# Fitting a helical minibinder to archease

This site on animal archease posed a problem of mixed chemistry: the hydrophobic side chains of Met77, Phe81, Phe89 and Tyr140 lay among the acids Asp75, Asp85, Glu86 and Asp94. A binder had to cover the greasy surface without stranding charged groups away from water. All structures and binding effects here were computed and would need confirming at the bench.

Target: MEEKLPAYEENTSGYHNVIKKFEYLDHTADVQIHSWGDNIEETFEQAAMAMFNYMTDIDGVRPVKTVEITAEGTDYMSLLFHFMDEFLFLSSCDDFFMAREIKITNFDRENWRMEALGYGEDFNQERHGGKGTEVKAITYSAMQVIESEAKSEIFVIVDI

Starting binder: KLRTPEQWLQMYEKHSRRYLKQAESVYEYYLRQGYSEEGAFREMLAIIAPPFERFLPMLLEAMEEQRRALQ

The predicted pose of the binder on its target:
Amino acid sequence: MEEKLPAYEENTSGYHNVIKKFEYLDHTADVQIHSWGDNIEETFEQAAMAMFNYMTDIDGVRPVKTVEITAEGTDYMSLLFHFMDEFLFLSSCDDFFMAREIKITNFDRENWRMEALGYGEDFNQERHGGKGTEVKAITYSAMQVIESEAKSEIFVIVDI
Amino acid sequence: KLRTPEQWLQMYEKHSRRYLKQAESVYEYYLRQGYSEEGAFREMLAIIAPPFERFLPMLLEAMEEQRRALQ
Repeated sequence: MEEKLPAYEENTSGYHNVIKKFEYLDHTADVQIHSWGDNIEETFEQAAMAMFNYMTDIDGVRPVKTVEITAEGTDYMSLLFHFMDEFLFLSSCDDFFMAREIKITNFDRENWRMEALGYGEDFNQERHGGKGTEVKAITYSAMQVIESEAKSEIFVIVDI
Repeated sequence: KLRTPEQWLQMYEKHSRRYLKQAESVYEYYLRQGYSEEGAFREMLAIIAPPFERFLPMLLEAMEEQRRALQ
């Protein structure tokens, strides 16, 4: 007996749906993001994409503007914190940038430094929703970064 | 449109308050990882101290624009 594969629908913007390697776990008043990937870079990208997807449906965000961030830390925890907070800052600026996809272009493992591009657009209230959920902060609460050869995973709670 | 220098300083203050709210969490996290009190405090400071460099280029650009507007 074969199970039918789920169908993907293209969104109204004409772009294919974003590949999502994240889920939201049941927790109390805050949101716990669980992301994964084939390597740590993909897992970081997916964690930040999950943060944006909670604020607005990223399948409806057009990849027409590119932003660049640099994040630094002293371990995976502080690197993840700053990586996500750099993007969160851009979503708080006057332009309210929302990323559809994120690509890490450089990871200096010796210096705990990442460079990344975000592809997306500025938030448009009519197209992206009149009532978005705001992410207010990245937290260290229950944060885990798990790197392995087969699969990397992140758990991070964001305040809403 | 660019923010004024005052608007950038207000954003810096807002973000600094967010970082300060995390200070206790970060400190406690590193204590639970086995860091000494001094080590955990250093990690906490690394989280809450660095944001000024993020704002400096934006602040400098806003000050230049304000200066040009006053000529």

Each variant was compared with the reference, the best design up to that point. The binder had 71 residues, so any higher residue number belongs to the target.

## The connecting loop and the helix faces

Alanine in place of Tyr35, in the loop between the binder's helices, ranked far lower. The tyrosine had only grazed target Asp75, and the variant could not be placed reliably. So small a contact hardly explained the drop; perhaps the ring supported the binder's own fold.

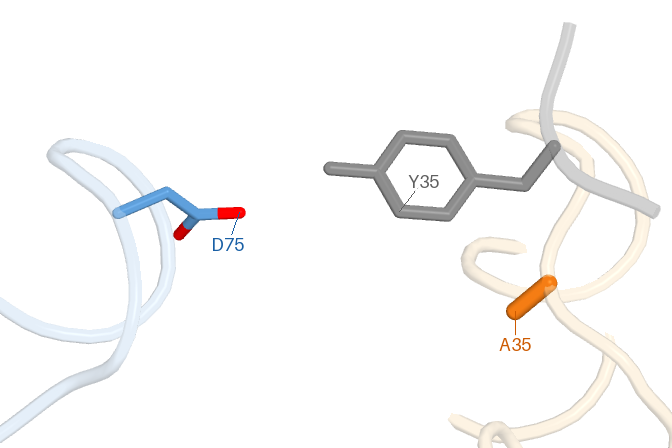
Alanine in place of Tyr35 near Asp75, with the old side chain gray, the new one orange and target residues blue. In every panel, a dashed line is a polar contact in that particular model; the text follows the consensus of the predictions, so the two can differ.

Phenylalanine in place of Tyr19, together with arginine in place of Gln22, was much less likely to bind, by the model. On helix 1, Tyr19 had lain against target Phe81 and hydrogen-bonded to Asp85, while Gln22 had touched Phe81 and Thr139. No dependable complex emerged, and neither replacement could be blamed individually.

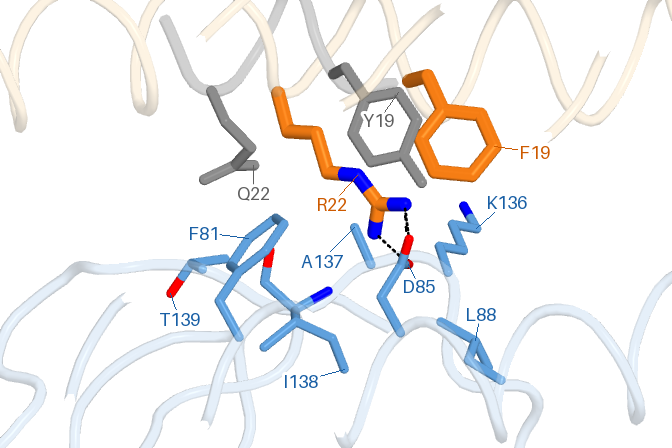
The replacements at 19 and 22, with target Phe81, Asp85, Ala137 and Thr139.

A variant with histidine in place of Tyr19 and tyrosine in place of Arg54 ranked lower, with an uncertain binding position. Arg54, on helix 2, had rested on target Phe89 and formed salt bridges with Asp85 and Glu86. Removing its charge plausibly hurt, though the change at 19 confounded that reading. The starting design remained the reference.

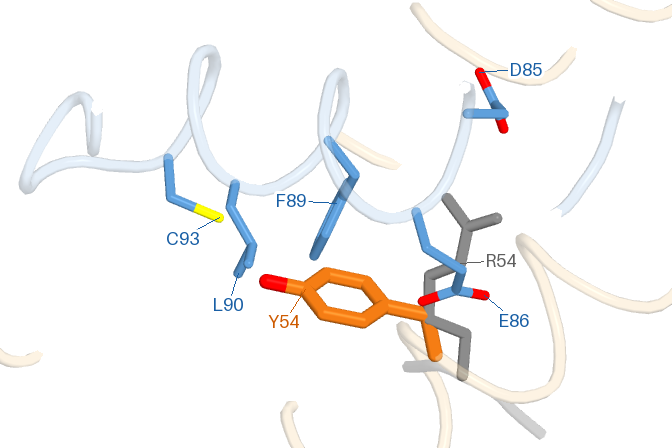
Tyrosine in place of Arg54, laid onto the earlier pose beside target Asp85, Glu86 and Phe89.

## The N-terminal loop and helix 1

Tyrosine in place of Arg3 ranked far higher and became the reference. The arginine had touched target Cys93 and formed a salt bridge with Asp94, whereas the tyrosine only brushed Asp94. The binder also shifted: its Lys21 reached Ala137 and Asp159, and its Gln22 hydrogen-bonded to Asp85 as Tyr19 lost its hold on Asp85 and Phe81. The gain seemed to come from this new seating more than from the ring itself.

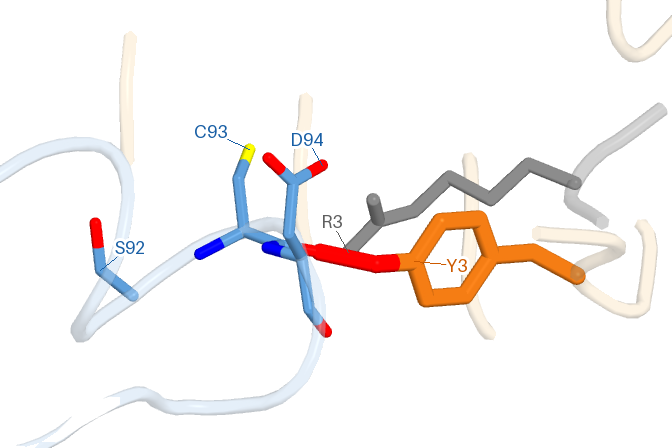
Tyrosine in place of Arg3, near target Ser92, Cys93 and Asp94.

Phenylalanine in place of Tyr19, this time alone, ranked higher and was carried forward. The tyrosine had by now been skimming target Asp85 and Phe89, and the phenylalanine made no lasting target contact. Elsewhere, binder Pro51 settled against Asp85 and Arg54 against Phe89. With Gln22 serving Asp85, the hydroxyl had apparently become dispensable.

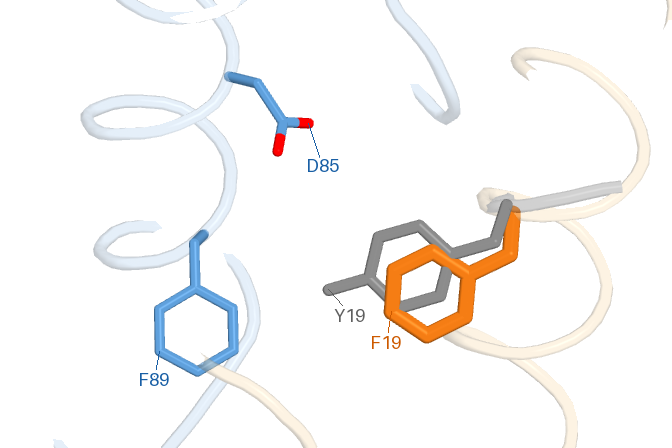
Phenylalanine in place of Tyr19, with target Asp85 and Phe89.

Leucine in place of Tyr3 left the ranking about level, and tyrosine stayed. In the current reference Tyr3 hydrogen-bonded to target Asp94, while leucine had no stable contact. That bond appeared optional, so the earlier gain may have owed more to losing arginine.

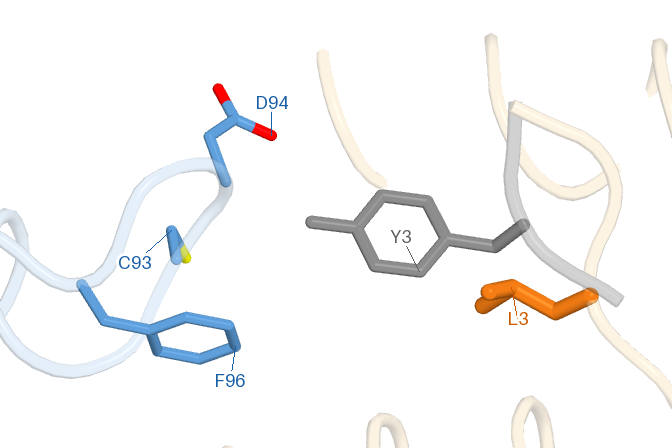
Leucine in place of Tyr3, near target Cys93, Asp94 and Phe96.

## Around target His82 and Met77

With asparagine in place of Pro50, predicted binding became much less likely. This helix 2 proline had sat against target His82, and the variant had no trustworthy pose. Proline offers a compact nonpolar surface and constrains the backbone, and either property could have mattered.

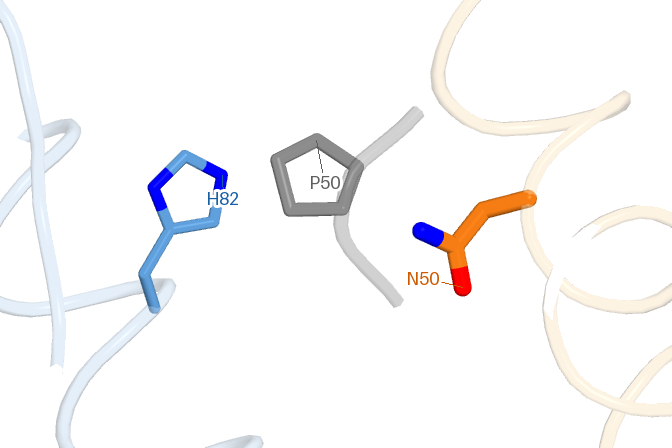
Asparagine in place of Pro50, laid onto the earlier pose next to target His82.

Glutamate in place of Tyr29 ranked much the same and was not kept. The tyrosine, late in helix 1, had covered target Met77 and Tyr140; glutamate retained only Tyr140. The Met77 contact seemed to contribute little.

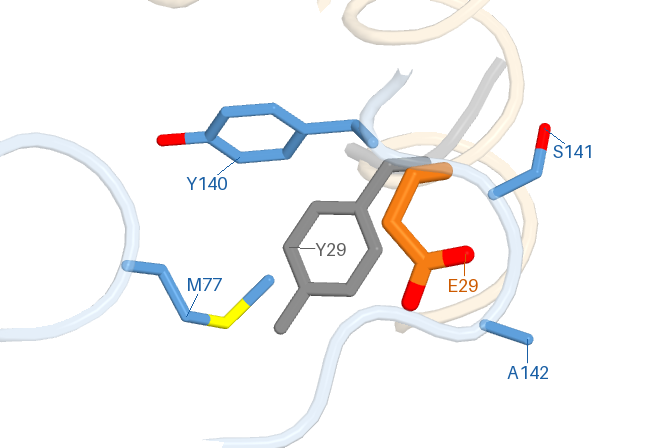
Glutamate in place of Tyr29, with target Met77 and Tyr140.

## The surfaces around target Phe81 and Phe89

Phenylalanine in place of His15, combined with isoleucine in place of Val26, ranked higher and gave the next reference. Both sat on helix 1. His15 had touched only target Phe89, but phenylalanine also reached Ser92 and Cys93, and isoleucine added Phe81 to valine's contact with Tyr140. Binder Arg18 traded a salt bridge with Asp85 for packing on Leu88 and hydrogen bonds to Ser92 and the Lys136 backbone. Better hydrophobic coverage was a reasonable explanation, although the credit could not be divided.

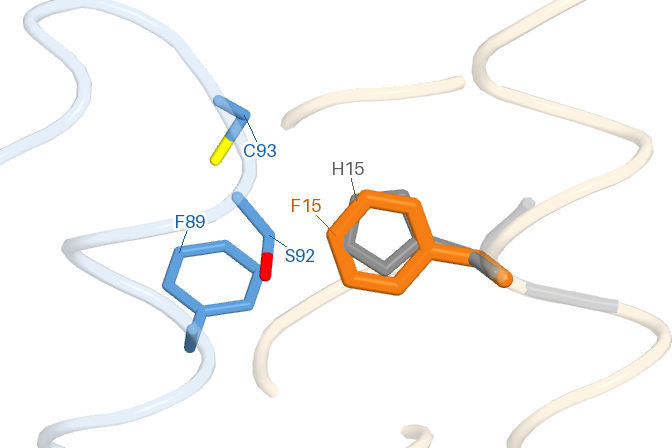
Phenylalanine in place of His15, beside target Phe89, Ser92 and Cys93.

Leucine in place of Phe15 ranked lower. It made only glancing contact with target Phe89 and Ser92 and no longer reached Cys93, while binder Lys14 lost its packing on Ser92. A new salt bridge from Lys14 to Glu134 did not compensate. This patch appeared to want a broad, flat ring, beyond simple hydrophobicity.

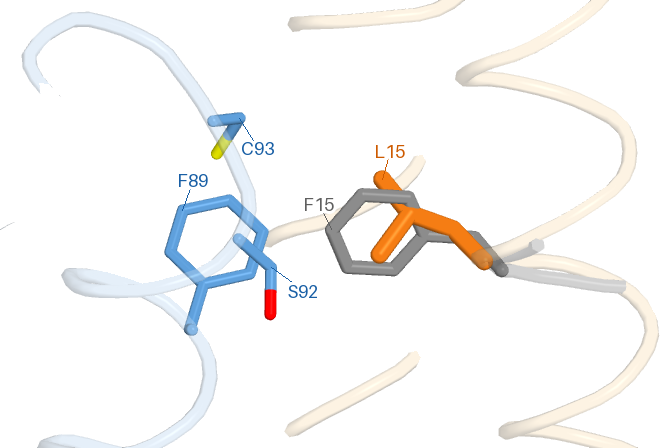
Leucine in place of Phe15, with target Phe89, Ser92 and Cys93.

The ranking hardly moved with leucine in place of Ile47, so isoleucine stayed. On helix 2, it had packed against target Ser78, Phe81 and Tyr140, with a backbone hydrogen bond to His82. Leucine preserved all but the Phe81 contact, suggesting some latitude in aliphatic shape.

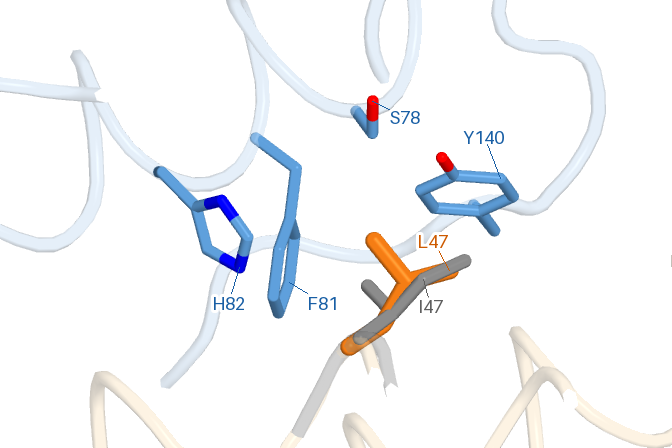
Leucine in place of Ile47, among target Ser78, Phe81, His82 and Tyr140.

Tryptophan in place of Arg18 was far less likely to bind, by the model. Arginine had lain along target Leu88, Lys136 and Ala137, hydrogen-bonding to Ser92 and the Lys136 backbone. Tryptophan kept Ala137 and bonded to Asp85 instead, and binder Phe15 came away from Phe89 and Ser92. The rigid indole probably could not match arginine's reach and disturbed the neighboring packing.

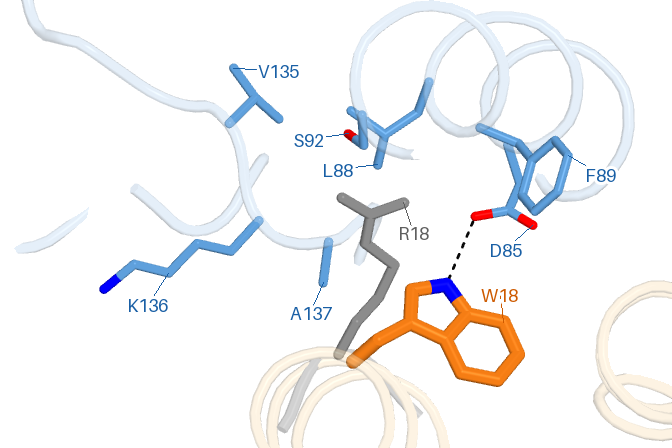
Tryptophan in place of Arg18, with target Asp85, Leu88, Ser92, Lys136 and Ala137.

## Along helix 1 and toward target Tyr140

Tyrosine in place of Phe19, a reversion, ranked about equally, and phenylalanine was retained. The tyrosine just brushed target Phe89, where phenylalanine had made no steady contact. The earlier preference for phenylalanine evidently depended on context.

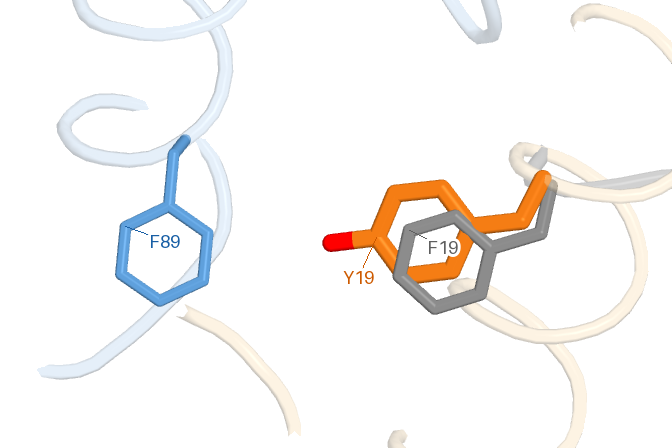
Tyrosine in place of Phe19, near target Phe89.

Glycine in place of Ala23 made no real difference to the ranking and was dropped. Neither residue held a target contact. Binder Lys1 picked up contacts with Asp94, to no evident benefit.

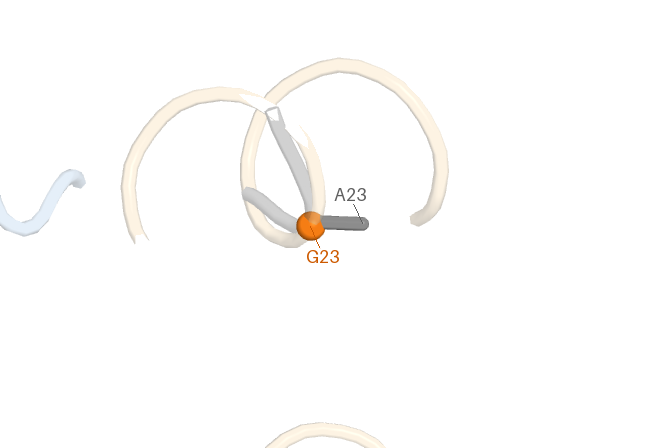
Glycine in place of Ala23, with no target residue close enough to draw.

Histidine in place of Tyr30 also ranked level, leaving the reference unchanged. Tyr30 had lightly touched target Asp75 and Tyr140, whereas histidine packed on Tyr140. Even with a new salt bridge from binder Lys1 to Asp95, these peripheral changes seemed to count for little.

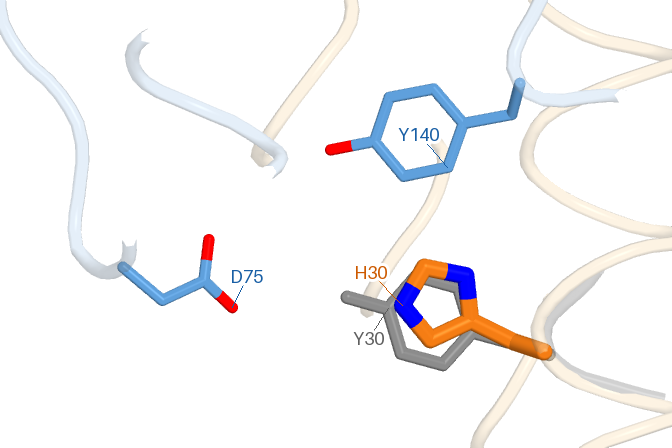
Histidine in place of Tyr30, beside target Asp75 and Tyr140.

Glutamate in place of Ile47 ranked far lower. It hydrogen-bonded to target His82 and Tyr140 but gave up isoleucine's packing on Ser78, Phe81 and Tyr140, and the distant binder Phe15 lost Phe89. Those bonds probably could not repay the cost of taking a carboxylate out of water and into a largely nonpolar niche.

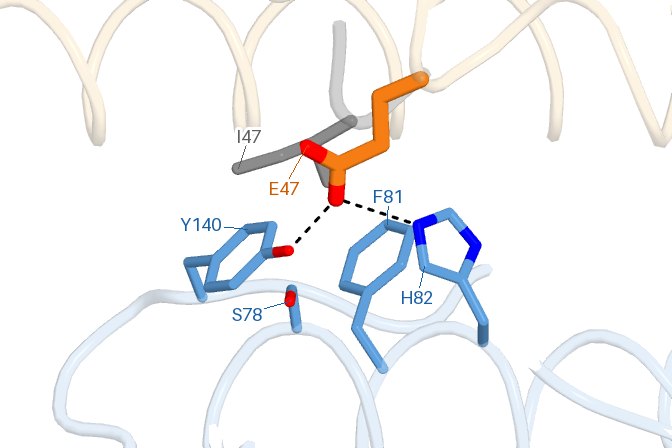
Glutamate in place of Ile47, among target Ser78, Phe81, His82 and Tyr140.

## What this surface asked of a binder

The best design carried Tyr3, Phe15, Phe19 and Ile26. It ranked far above the start, with a confidently predicted interface.

Final binder: KLYTPEQWLQMYEKFSRRFLKQAESIYEYYLRQGYSEEGAFREMLAIIAPPFERFLPMLLEAMEEQRRALQ

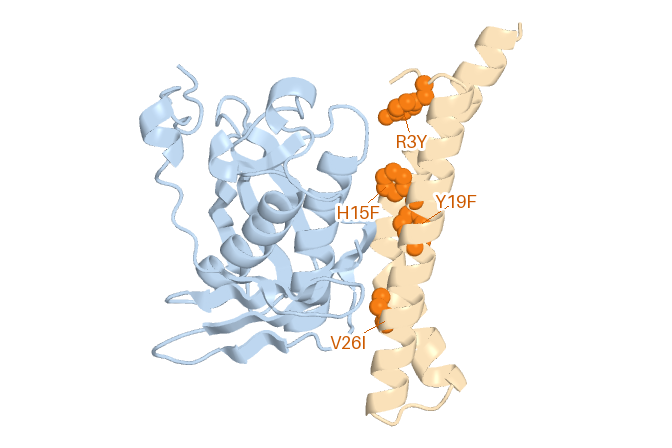
The final complex, with the target pale blue, the binder pale orange and side chains differing from the start as orange spheres.

The predictions favored nonpolar coverage of both target phenylalanines: an aromatic ring at binder position 15 against Phe89, and aliphatic residues at 26 and 47 around Phe81 and Tyr140, though 26 was never changed alone. They also favored proline at 50 against His82, and arginine at 18 reaching Ser92 and the Lys136 backbone. Binder Gln22 and Arg54 supplied polar partners for Asp85 and Glu86, but were only replaced in pairs with position 19.

Uncharged tyrosine or leucine suited position 3, while 23, 29 and 30 tolerated the replacements tried. The predictions argued against an acid at 47, tryptophan at 18, leucine at 15, asparagine at 50 and trimming Tyr35 to alanine, even though that loop residue scarcely met the target.